# Side chains at the interface of a minibinder and 6-methylsalicylate decarboxylase

The target was 6-methylsalicylate decarboxylase from Bacillota.

Target sequence: MANIIKDMILGYKIDNMMKNYKGNKLQKIDMHVHYIPRAYRRLLEFEVEGEPDGFPTPEWDVESHLKMMEYLGITTTVLSLSSPHLNFGDPEVAKRVARQANEEGAEAVEKYPNKFGLIASLPLPNVKDSIEEINYAFDVLKADGIAFPTNTQGVYLGDPCLDPILEELNNRKAVVILHPNKPSSVPQNVNEELPIPAMEFLFDTTRTVTNMISKGTIRRFNNIKFVIPHAGAFLPILCDRLDAFFKKAYLLEGKEKIDVYGELKKLYYDIAGMCIPRQLETILEIADHSHLFYGSDYPYTLEVGCIMLAEELDKTYILTDELRQDIYYKNALKLFPRLVENSNINFS

Starting binder: GEEEFLDNLTENLRAFYYDQFYRPLGDKFDGEAFEELFNGVFNAMAEGIVAELREYRREHGLEVDDPEFQREVRKVVFKYHAMLYH

Here is the predicted structure of the unmutated complex.
Amino acid sequence: MANIIKDMILGYKIDNMMKNYKGNKLQKIDMHVHYIPRAYRRLLEFEVEGEPDGFPTPEWDVESHLKMMEYLGITTTVLSLSSPHLNFGDPEVAKRVARQANEEGAEAVEKYPNKFGLIASLPLPNVKDSIEEINYAFDVLKADGIAFPTNTQGVYLGDPCLDPILEELNNRKAVVILHPNKPSSVPQNVNEELPIPAMEFLFDTTRTVTNMISKGTIRRFNNIKFVIPHAGAFLPILCDRLDAFFKKAYLLEGKEKIDVYGELKKLYYDIAGMCIPRQLETILEIADHSHLFYGSDYPYTLEVGCIMLAEELDKTYILTDELRQDIYYKNALKLFPRLVENSNINFS
Amino acid sequence: GEEEFLDNLTENLRAFYYDQFYRPLGDKFDGEAFEELFNGVFNAMAEGIVAELREYRREHGLEVDDPEFQREVRKVVFKYHAMLYH
Repeated sequence: MANIIKDMILGYKIDNMMKNYKGNKLQKIDMHVHYIPRAYRRLLEFEVEGEPDGFPTPEWDVESHLKMMEYLGITTTVLSLSSPHLNFGDPEVAKRVARQANEEGAEAVEKYPNKFGLIASLPLPNVKDSIEEINYAFDVLKADGIAFPTNTQGVYLGDPCLDPILEELNNRKAVVILHPNKPSSVPQNVNEELPIPAMEFLFDTTRTVTNMISKGTIRRFNNIKFVIPHAGAFLPILCDRLDAFFKKAYLLEGKEKIDVYGELKKLYYDIAGMCIPRQLETILEIADHSHLFYGSDYPYTLEVGCIMLAEELDKTYILTDELRQDIYYKNALKLFPRLVENSNINFS
Repeated sequence: GEEEFLDNLTENLRAFYYDQFYRPLGDKFDGEAFEELFNGVFNAMAEGIVAELREYRREHGLEVDDPEFQREVRKVVFKYHAMLYH
């Protein structure tokens, strides 16, 4: 049952496979990757009956992650929590677990500062507690950015109640990495055979960014660098329709003029997941190409899946060699100066 | 019966993993190391699927051809496959 899955994930045989991988191992910085700190694993075991989001929680530790990085040519990775994140209804528990998860992530960074960065979690949606954690994460732990789920307990990014949190992040010119969560409502008896990550994550990302555009979140907090996952989900396909609707609202209701295409071009994106050919082709049509990043989704995607996705990215004619290199690591270096400094210390 | 259904499912899963992972990746690994990995990882996935389905059928008292059981088969298979492409 669940133990068989855990044994498979932790298998000694996966390590033997990775040692023998003959791929090109082109240099990468991983912008979409997760850790599973002990406090977070305990929280999931207590709060979730069965498997979170219908999917077993993988094993994770620093040493296994370093091996995966070496085998795939990943020189640096920025650690964040995945769905379902850390608030299950008790704000004191969320506050405590956010602190503990961030401290454990900071320990990994301190031990291997040229290999890891920390994208700190917040006890959302609580404003006071989240601002306290932002201050601690940046000023004490020296975090590289902030992780922000699409929704927490049904409160979506873009909701005005979160504006004080975003104002603090804006004042710090923070990198904010968005990650999908289970939508606040999922239709019953529709696609119930699919695990939540298969489809609903991309819906919730699309819903959330549309809300941010509508609420002016991106424009009002324009010093924040928002990183949108999974090649922008459905936004590249949806953008013409959204533009038409927002133009109509402006003309008929006197609402603020919204430049949907400009908003989307300002954003940053990882290309984690099965993005070839359609998502990759479409995100390239709307994004600033200097705002695109590699993402593995390790450890939720097994190493063999990470290899398959990297081989597809290496081979695709959608990318020129220059653009591939930009996506693989050069774009991320512009976002995280600290990682450049550490990398130069240890390599030449 | 149950054993015939689960044996056929196991063979179909192994054929799928062979076609989708073993063949495309075979030239990127030492053949002995890759064969050992394939047998370890993908056989464990198939065994995990089968074990969960046996438990579900035992707990719910379902016949193999019951639509509820067949829906569970698809659900469990999709879950395991998502571990490859999460």

All structures and outcomes here were computed, and none was confirmed by experiment.

## The binder's second and third helices

The first design combined Gly48Ala, Ala51Asp and Phe78Leu. Judged against the starting binder, the initial reference, its predicted hold was neither firmer nor looser. In the third helix, Leu78 kept the phenylalanine's contact with target Glu193 but not with Leu194. In the second, Ala48 reached target Ile5, while position 51 stayed clear of the interface. Loss and gain may have cancelled, and the mutations were not kept.

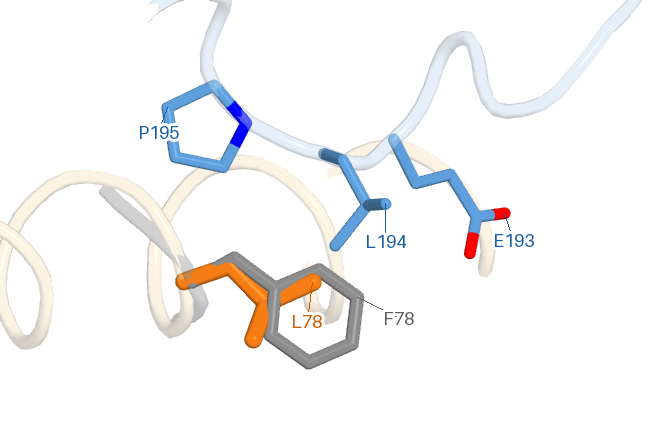
Phe78Leu beside target Glu193, Leu194 and Pro195, with the old side chain gray, the new one orange and target residues blue. These views use one predicted model apiece and draw its polar contacts as dashes; the text follows the consensus of the predictions, so the two can differ.

The computed verdict on Phe42Leu, Lys75Ile and Ala82Lys was greatly reduced binding. The original residues had touched target Val304, Glu193 and Phe55, respectively. A long, charged lysine may have fitted poorly where alanine met an aromatic ring, but the complex could not be modelled reliably, leaving the cause uncertain.

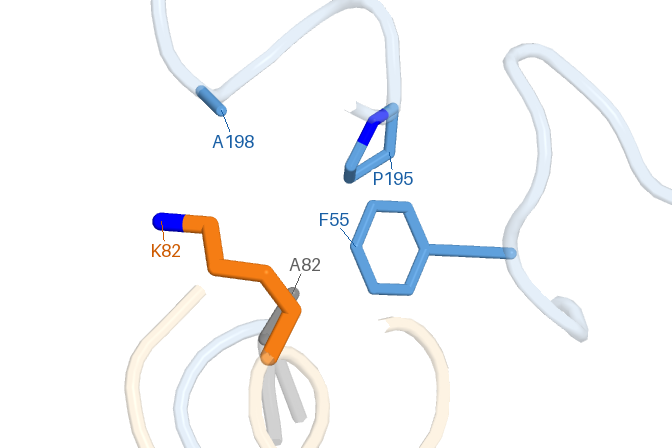
Ala82Lys with target Phe55, Pro195 and Ala198.

## The first helix and the following loop

With Lys28Ser and Phe29Met in place, predicted binding rose sharply, and this design became the reference. In the loop, Ser28 replaced a salt bridge to target Glu311 with a hydrogen bond, retaining contact with Tyr21 and a backbone hydrogen bond to Lys22. Met29 kept target Tyr21 but gave up Met17 and Asn20. Elsewhere, binder Pro24, Leu37 and Tyr85 gained contacts with target Lys315, Val304 and Met308, respectively. A less bulky loop may have let the binder settle better, though neither mutation was tested alone.

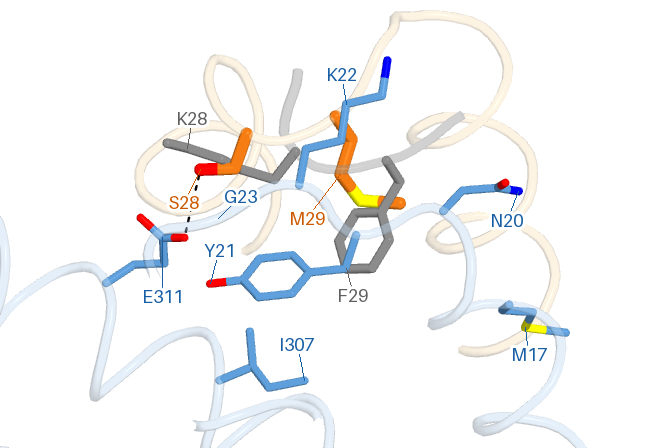
Lys28Ser and Phe29Met with target Met17, Asn20, Tyr21, Lys22 and Glu311.

The design carrying Pro24Arg and Tyr56Phe, modelled with the target, seemed no different as a binder, so the reference stayed. In the first helix, Arg24 still lay against target Met308 and added a salt bridge to Glu312, but lost the backbone hydrogen bond to Lys315, possibly an even exchange. Neither residue at binder position 56 made lasting contact.

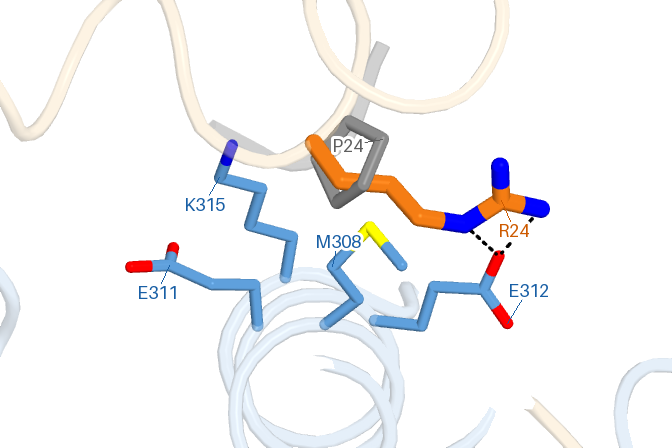
Pro24Arg with target Met308, Glu311, Glu312 and Lys315.

## The C-terminal end and the patch around target Met308

Judged against the reference, the design with Met83Lys and Tyr85Phe had a looser predicted hold. Lys83, late in the third helix, kept methionine's contacts with target Phe55, Pro56 and Leu302. In the tail, Phe85 kept tyrosine's contacts with target Met274, Met308 and Leu309. The contacts alone did not explain the decline, but placing lysine's charge among nonpolar groups was a plausible cost.

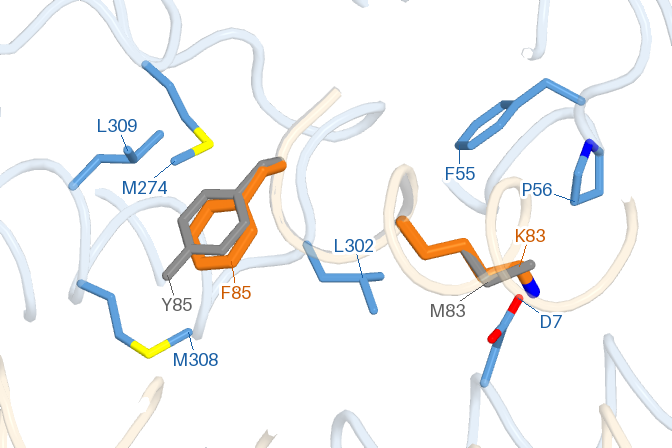
Met83Lys and Tyr85Phe with target Phe55, Pro56, Met274, Leu302, Met308 and Leu309.

For Leu25Tyr, Lys75Ser and Phe78Asn, the predicted verdict was reduced binding. Tyr25 kept target Met308, added Tyr21 and Ile307, and hydrogen-bonded to the backbone of Val304. Ser75 still touched target Glu193, while Asn78 traded packing against Glu193 and Leu194 for a hydrogen bond to the Glu193 backbone. The new contacts apparently failed to offset the losses, which included binder Leu37 leaving target Val304.

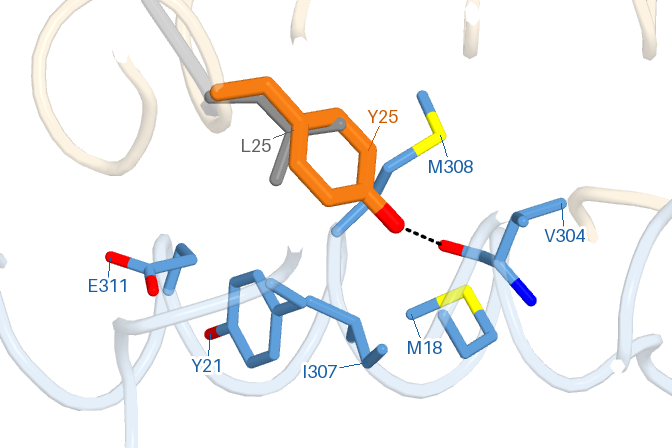
Leu25Tyr with target Tyr21, Val304, Ile307 and Met308.

With Gly48His, Met83Phe and Tyr85Glu in place, computed binding fell steeply. His48 reached target Ile4, and Phe83 added target Ile5 and Met8 to methionine's contacts. Glu85, however, held only target Met274, losing Met308 and Leu309. A carboxylate probably suited this hydrophobic patch poorly, although the other mutations may have contributed.

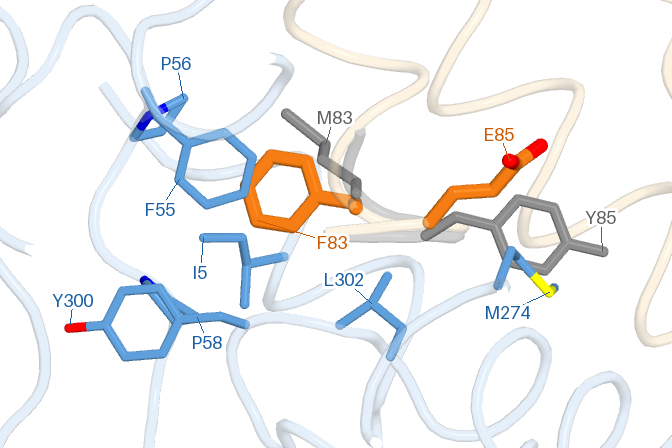
Met83Phe and Tyr85Glu with target Ile5, Phe55, Pro56, Met274 and Leu302.

## Around the target's acidic residues

Modelled in the complex, the design with Ala44Gly, Glu47Ile and Lys79Met appeared to be a much weaker binder. Met79 stayed against target Pro56 but lost lysine's salt bridge to Glu51. At positions previously out of contact, Ile47 met target Ile5, and Gly44 grazed target Ile5 and Ile9. Both the missing charge pair and glycine's tendency to destabilize helices could have mattered.

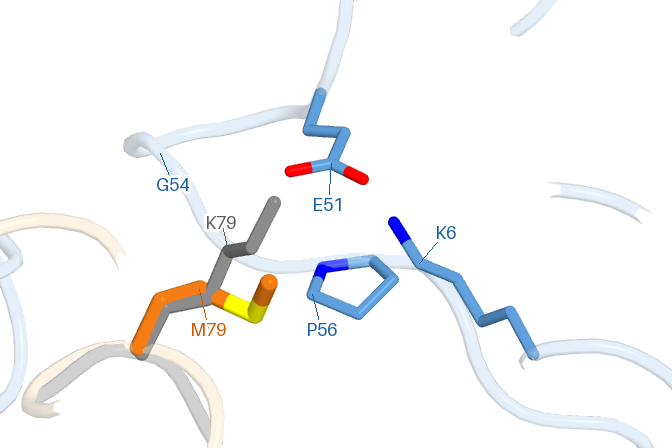
Lys79Met with target Glu51, Gly54 and Pro56.

Compared with the reference, Pro24Arg with Asn39Asp left the predicted hold about the same, and neither was adopted. This time Arg24 formed the salt bridge to target Glu312 while preserving both the Met308 contact and the backbone bond to Lys315. Binder position 39 remained off the interface, and Leu37 lost target Val304. An extra salt bridge did not guarantee a gain.

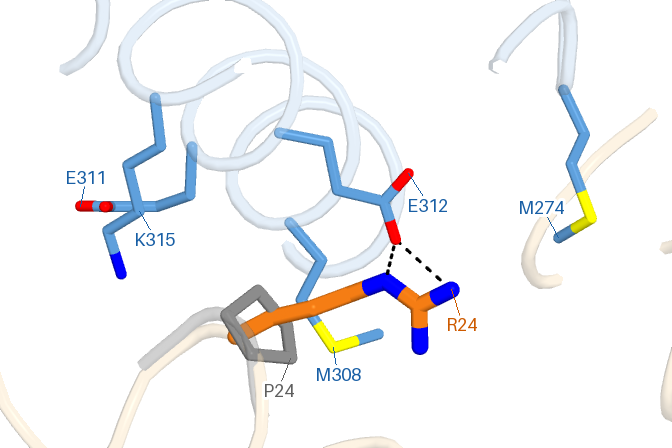
Pro24Arg with target Met274, Met308, Glu312 and Lys315.

The computed verdict on Leu25Glu, Met29Arg and Glu47Arg was a large loss of binding. Glu25 gave up leucine's contact with target Met308, and Arg29 left target Tyr21 for a salt bridge with Asp314. Position 47 still had no stable partner. Binder Pro24 and Ser28 also lost packing, suggesting that the new charges displaced this stretch from its nonpolar footing.

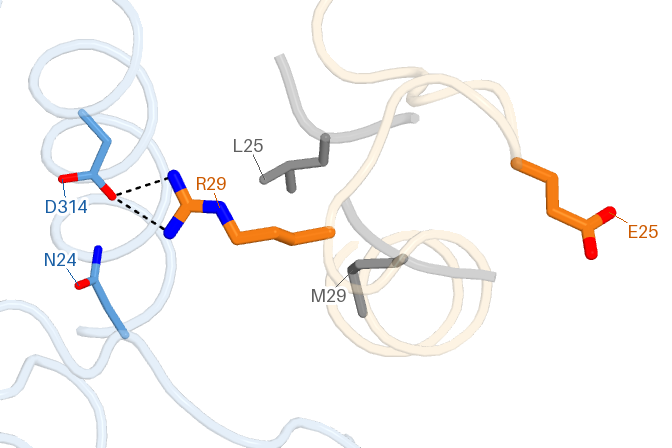
Met29Arg and Leu25Glu with target Asn24 and Asp314, the old binder superimposed on the new pose.

With Glu47Asp and Arg74Tyr in place, predicted binding dropped sharply. Asp47 only brushed target Ile5. In the third helix, Tyr74 still rested on target Glu193 but could not reproduce arginine's salt bridge, making the lost positive charge the likelier cause.

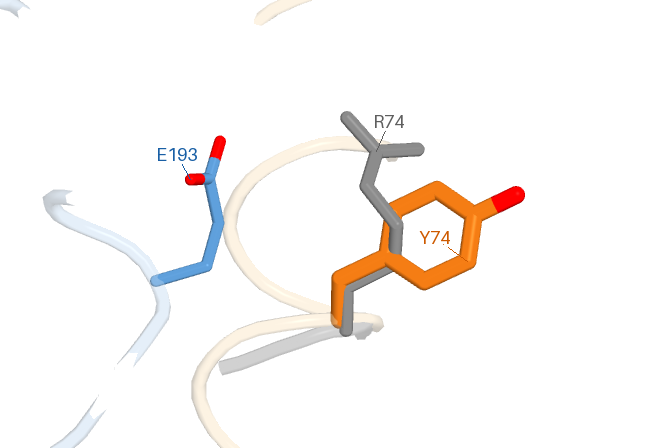
Arg74Tyr beside target Glu193.

## The target helices bearing Met308 and Met17

The design combining Phe16Tyr, Pro24Arg and Tyr85Phe, modelled with the target, seemed a stronger binder and became the reference. Arg24 again added the salt bridge to target Glu312 while retaining proline's contacts. Phe85 covered target Met274, Met308 and Leu309 as tyrosine had, and shedding the hydroxyl may have suited that nonpolar surface. Position 16 had no lasting contact before or after. No single mutation could be credited, particularly as Pro24Arg and Tyr85Phe had each appeared in designs that did not improve.

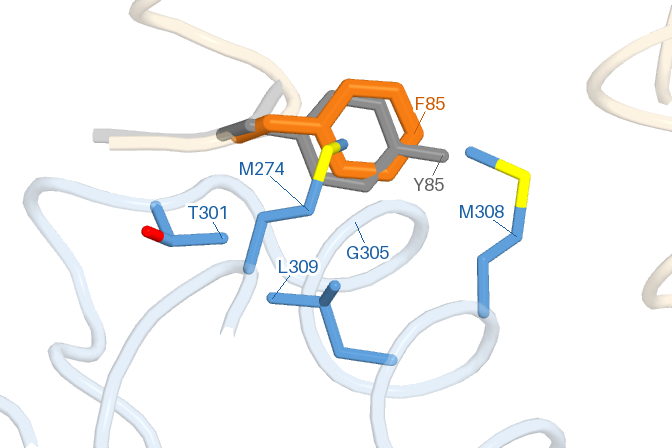
Tyr85Phe with target Met274, Met308 and Leu309.

Judged against this new reference, the design with Leu37Asp, Glu47Asp and Phe85Leu had much the same predicted hold and was not kept. In the second helix, Leu37 had packed against target Ile14, Met17 and Val304. Asp37 instead met target Met18, Lys19 and Asn20, hydrogen-bonding to Asn20 and to the backbone from Lys19 to Tyr21, which perhaps compensated. Leu85 preserved phenylalanine's contacts, and Asp47 made no persistent ones.

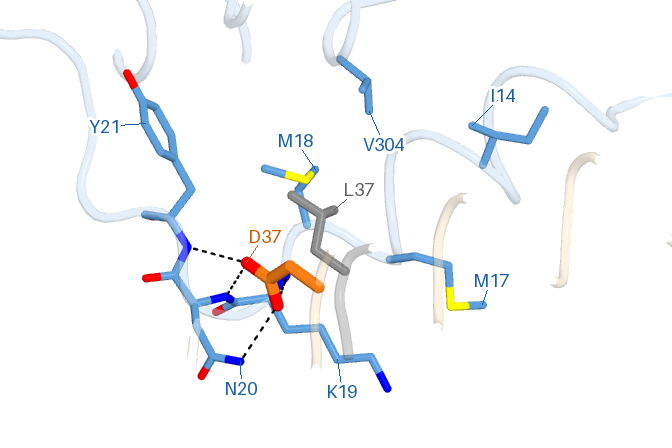
Leu37Asp with target Ile14, Met17, Lys19, Asn20, Tyr21 and Val304.

For Leu37Phe with Arg74Tyr, the predicted verdict was much weaker binding. Phe37 kept target Met17 and Val304 but exchanged Ile14 for Lys13, while binder Glu36 and Val41 lost contacts nearby. Tyr74 again lacked the salt bridge to target Glu193. The repeated decline pointed toward position 74, though crowding by the larger Phe37 remained possible.

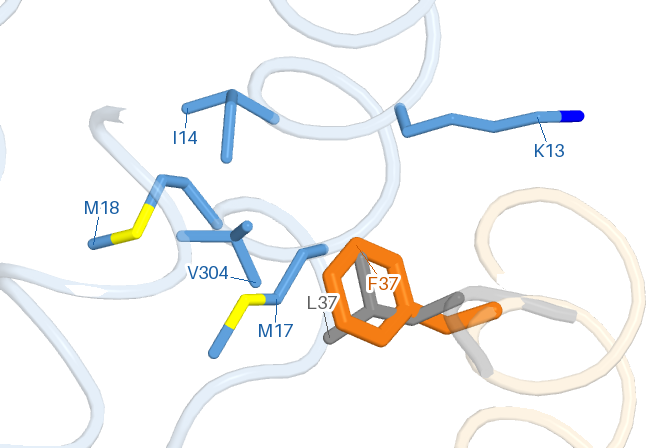
Leu37Phe with target Lys13, Ile14, Met17 and Val304.

With Arg24Lys, Leu37Glu and Lys75Asp in place, computed binding fell far below the reference. No dependable binding arrangement emerged, so the new contacts were unknown. Arg24 had paired with target Glu312, Leu37 had occupied a nonpolar patch, and Lys75 had lain against target Glu193, which might have repelled an aspartate.

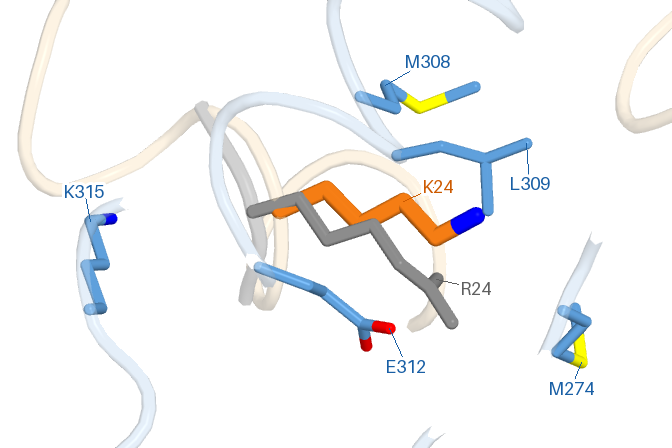
Arg24Lys with target Met308, Glu312 and Lys315, the variant superimposed on the earlier design's pose.

## The whole interface

The best design overall carried Phe16Tyr, Pro24Arg, Lys28Ser, Phe29Met and Tyr85Phe. It was confidently modelled and predicted to bind far better than the starting binder.

Final binder: GEEEFLDNLTENLRAYYYDQFYRRLGDSMDGEAFEELFNGVFNAMAEGIVAELREYRREHGLEVDDPEFQREVRKVVFKYHAMLFH

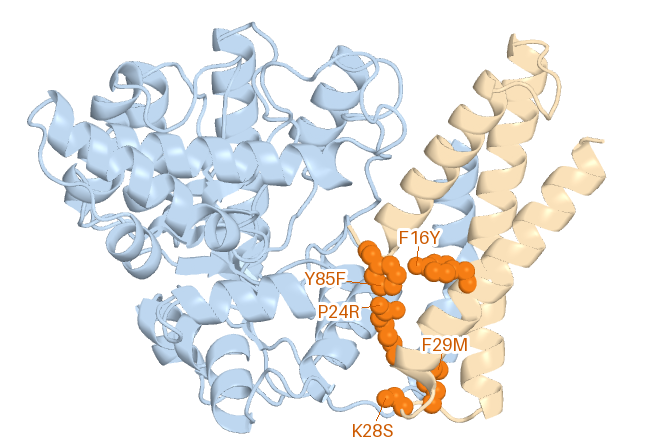
The final complex, with the target pale blue, the binder pale orange and side chains that differ from the start as orange spheres.

The predictions favored nonpolar binder residues on the target's hydrophobic patches: Leu25 on Met308, Ala82 and Met83 on Phe55, and phenylalanine or leucine at 85 against Met274, Met308 and Leu309. In the binder's loop, they preferred Ser28 and Met29 together beside target Tyr21. They also favored positive binder residues facing target glutamates, with Arg74 and Lys75 at Glu193, Lys79 at Glu51 and, less certainly, Arg24 at Glu312. Leucine at 78 and aspartate at 37 appeared tolerable.

Because mutations always came in groups, these preferences remained inferences. The predictions argued against placing charges at binder positions 25, 29, 82, 83 or 85, and against removing the positive charges at 74, 75 or 79.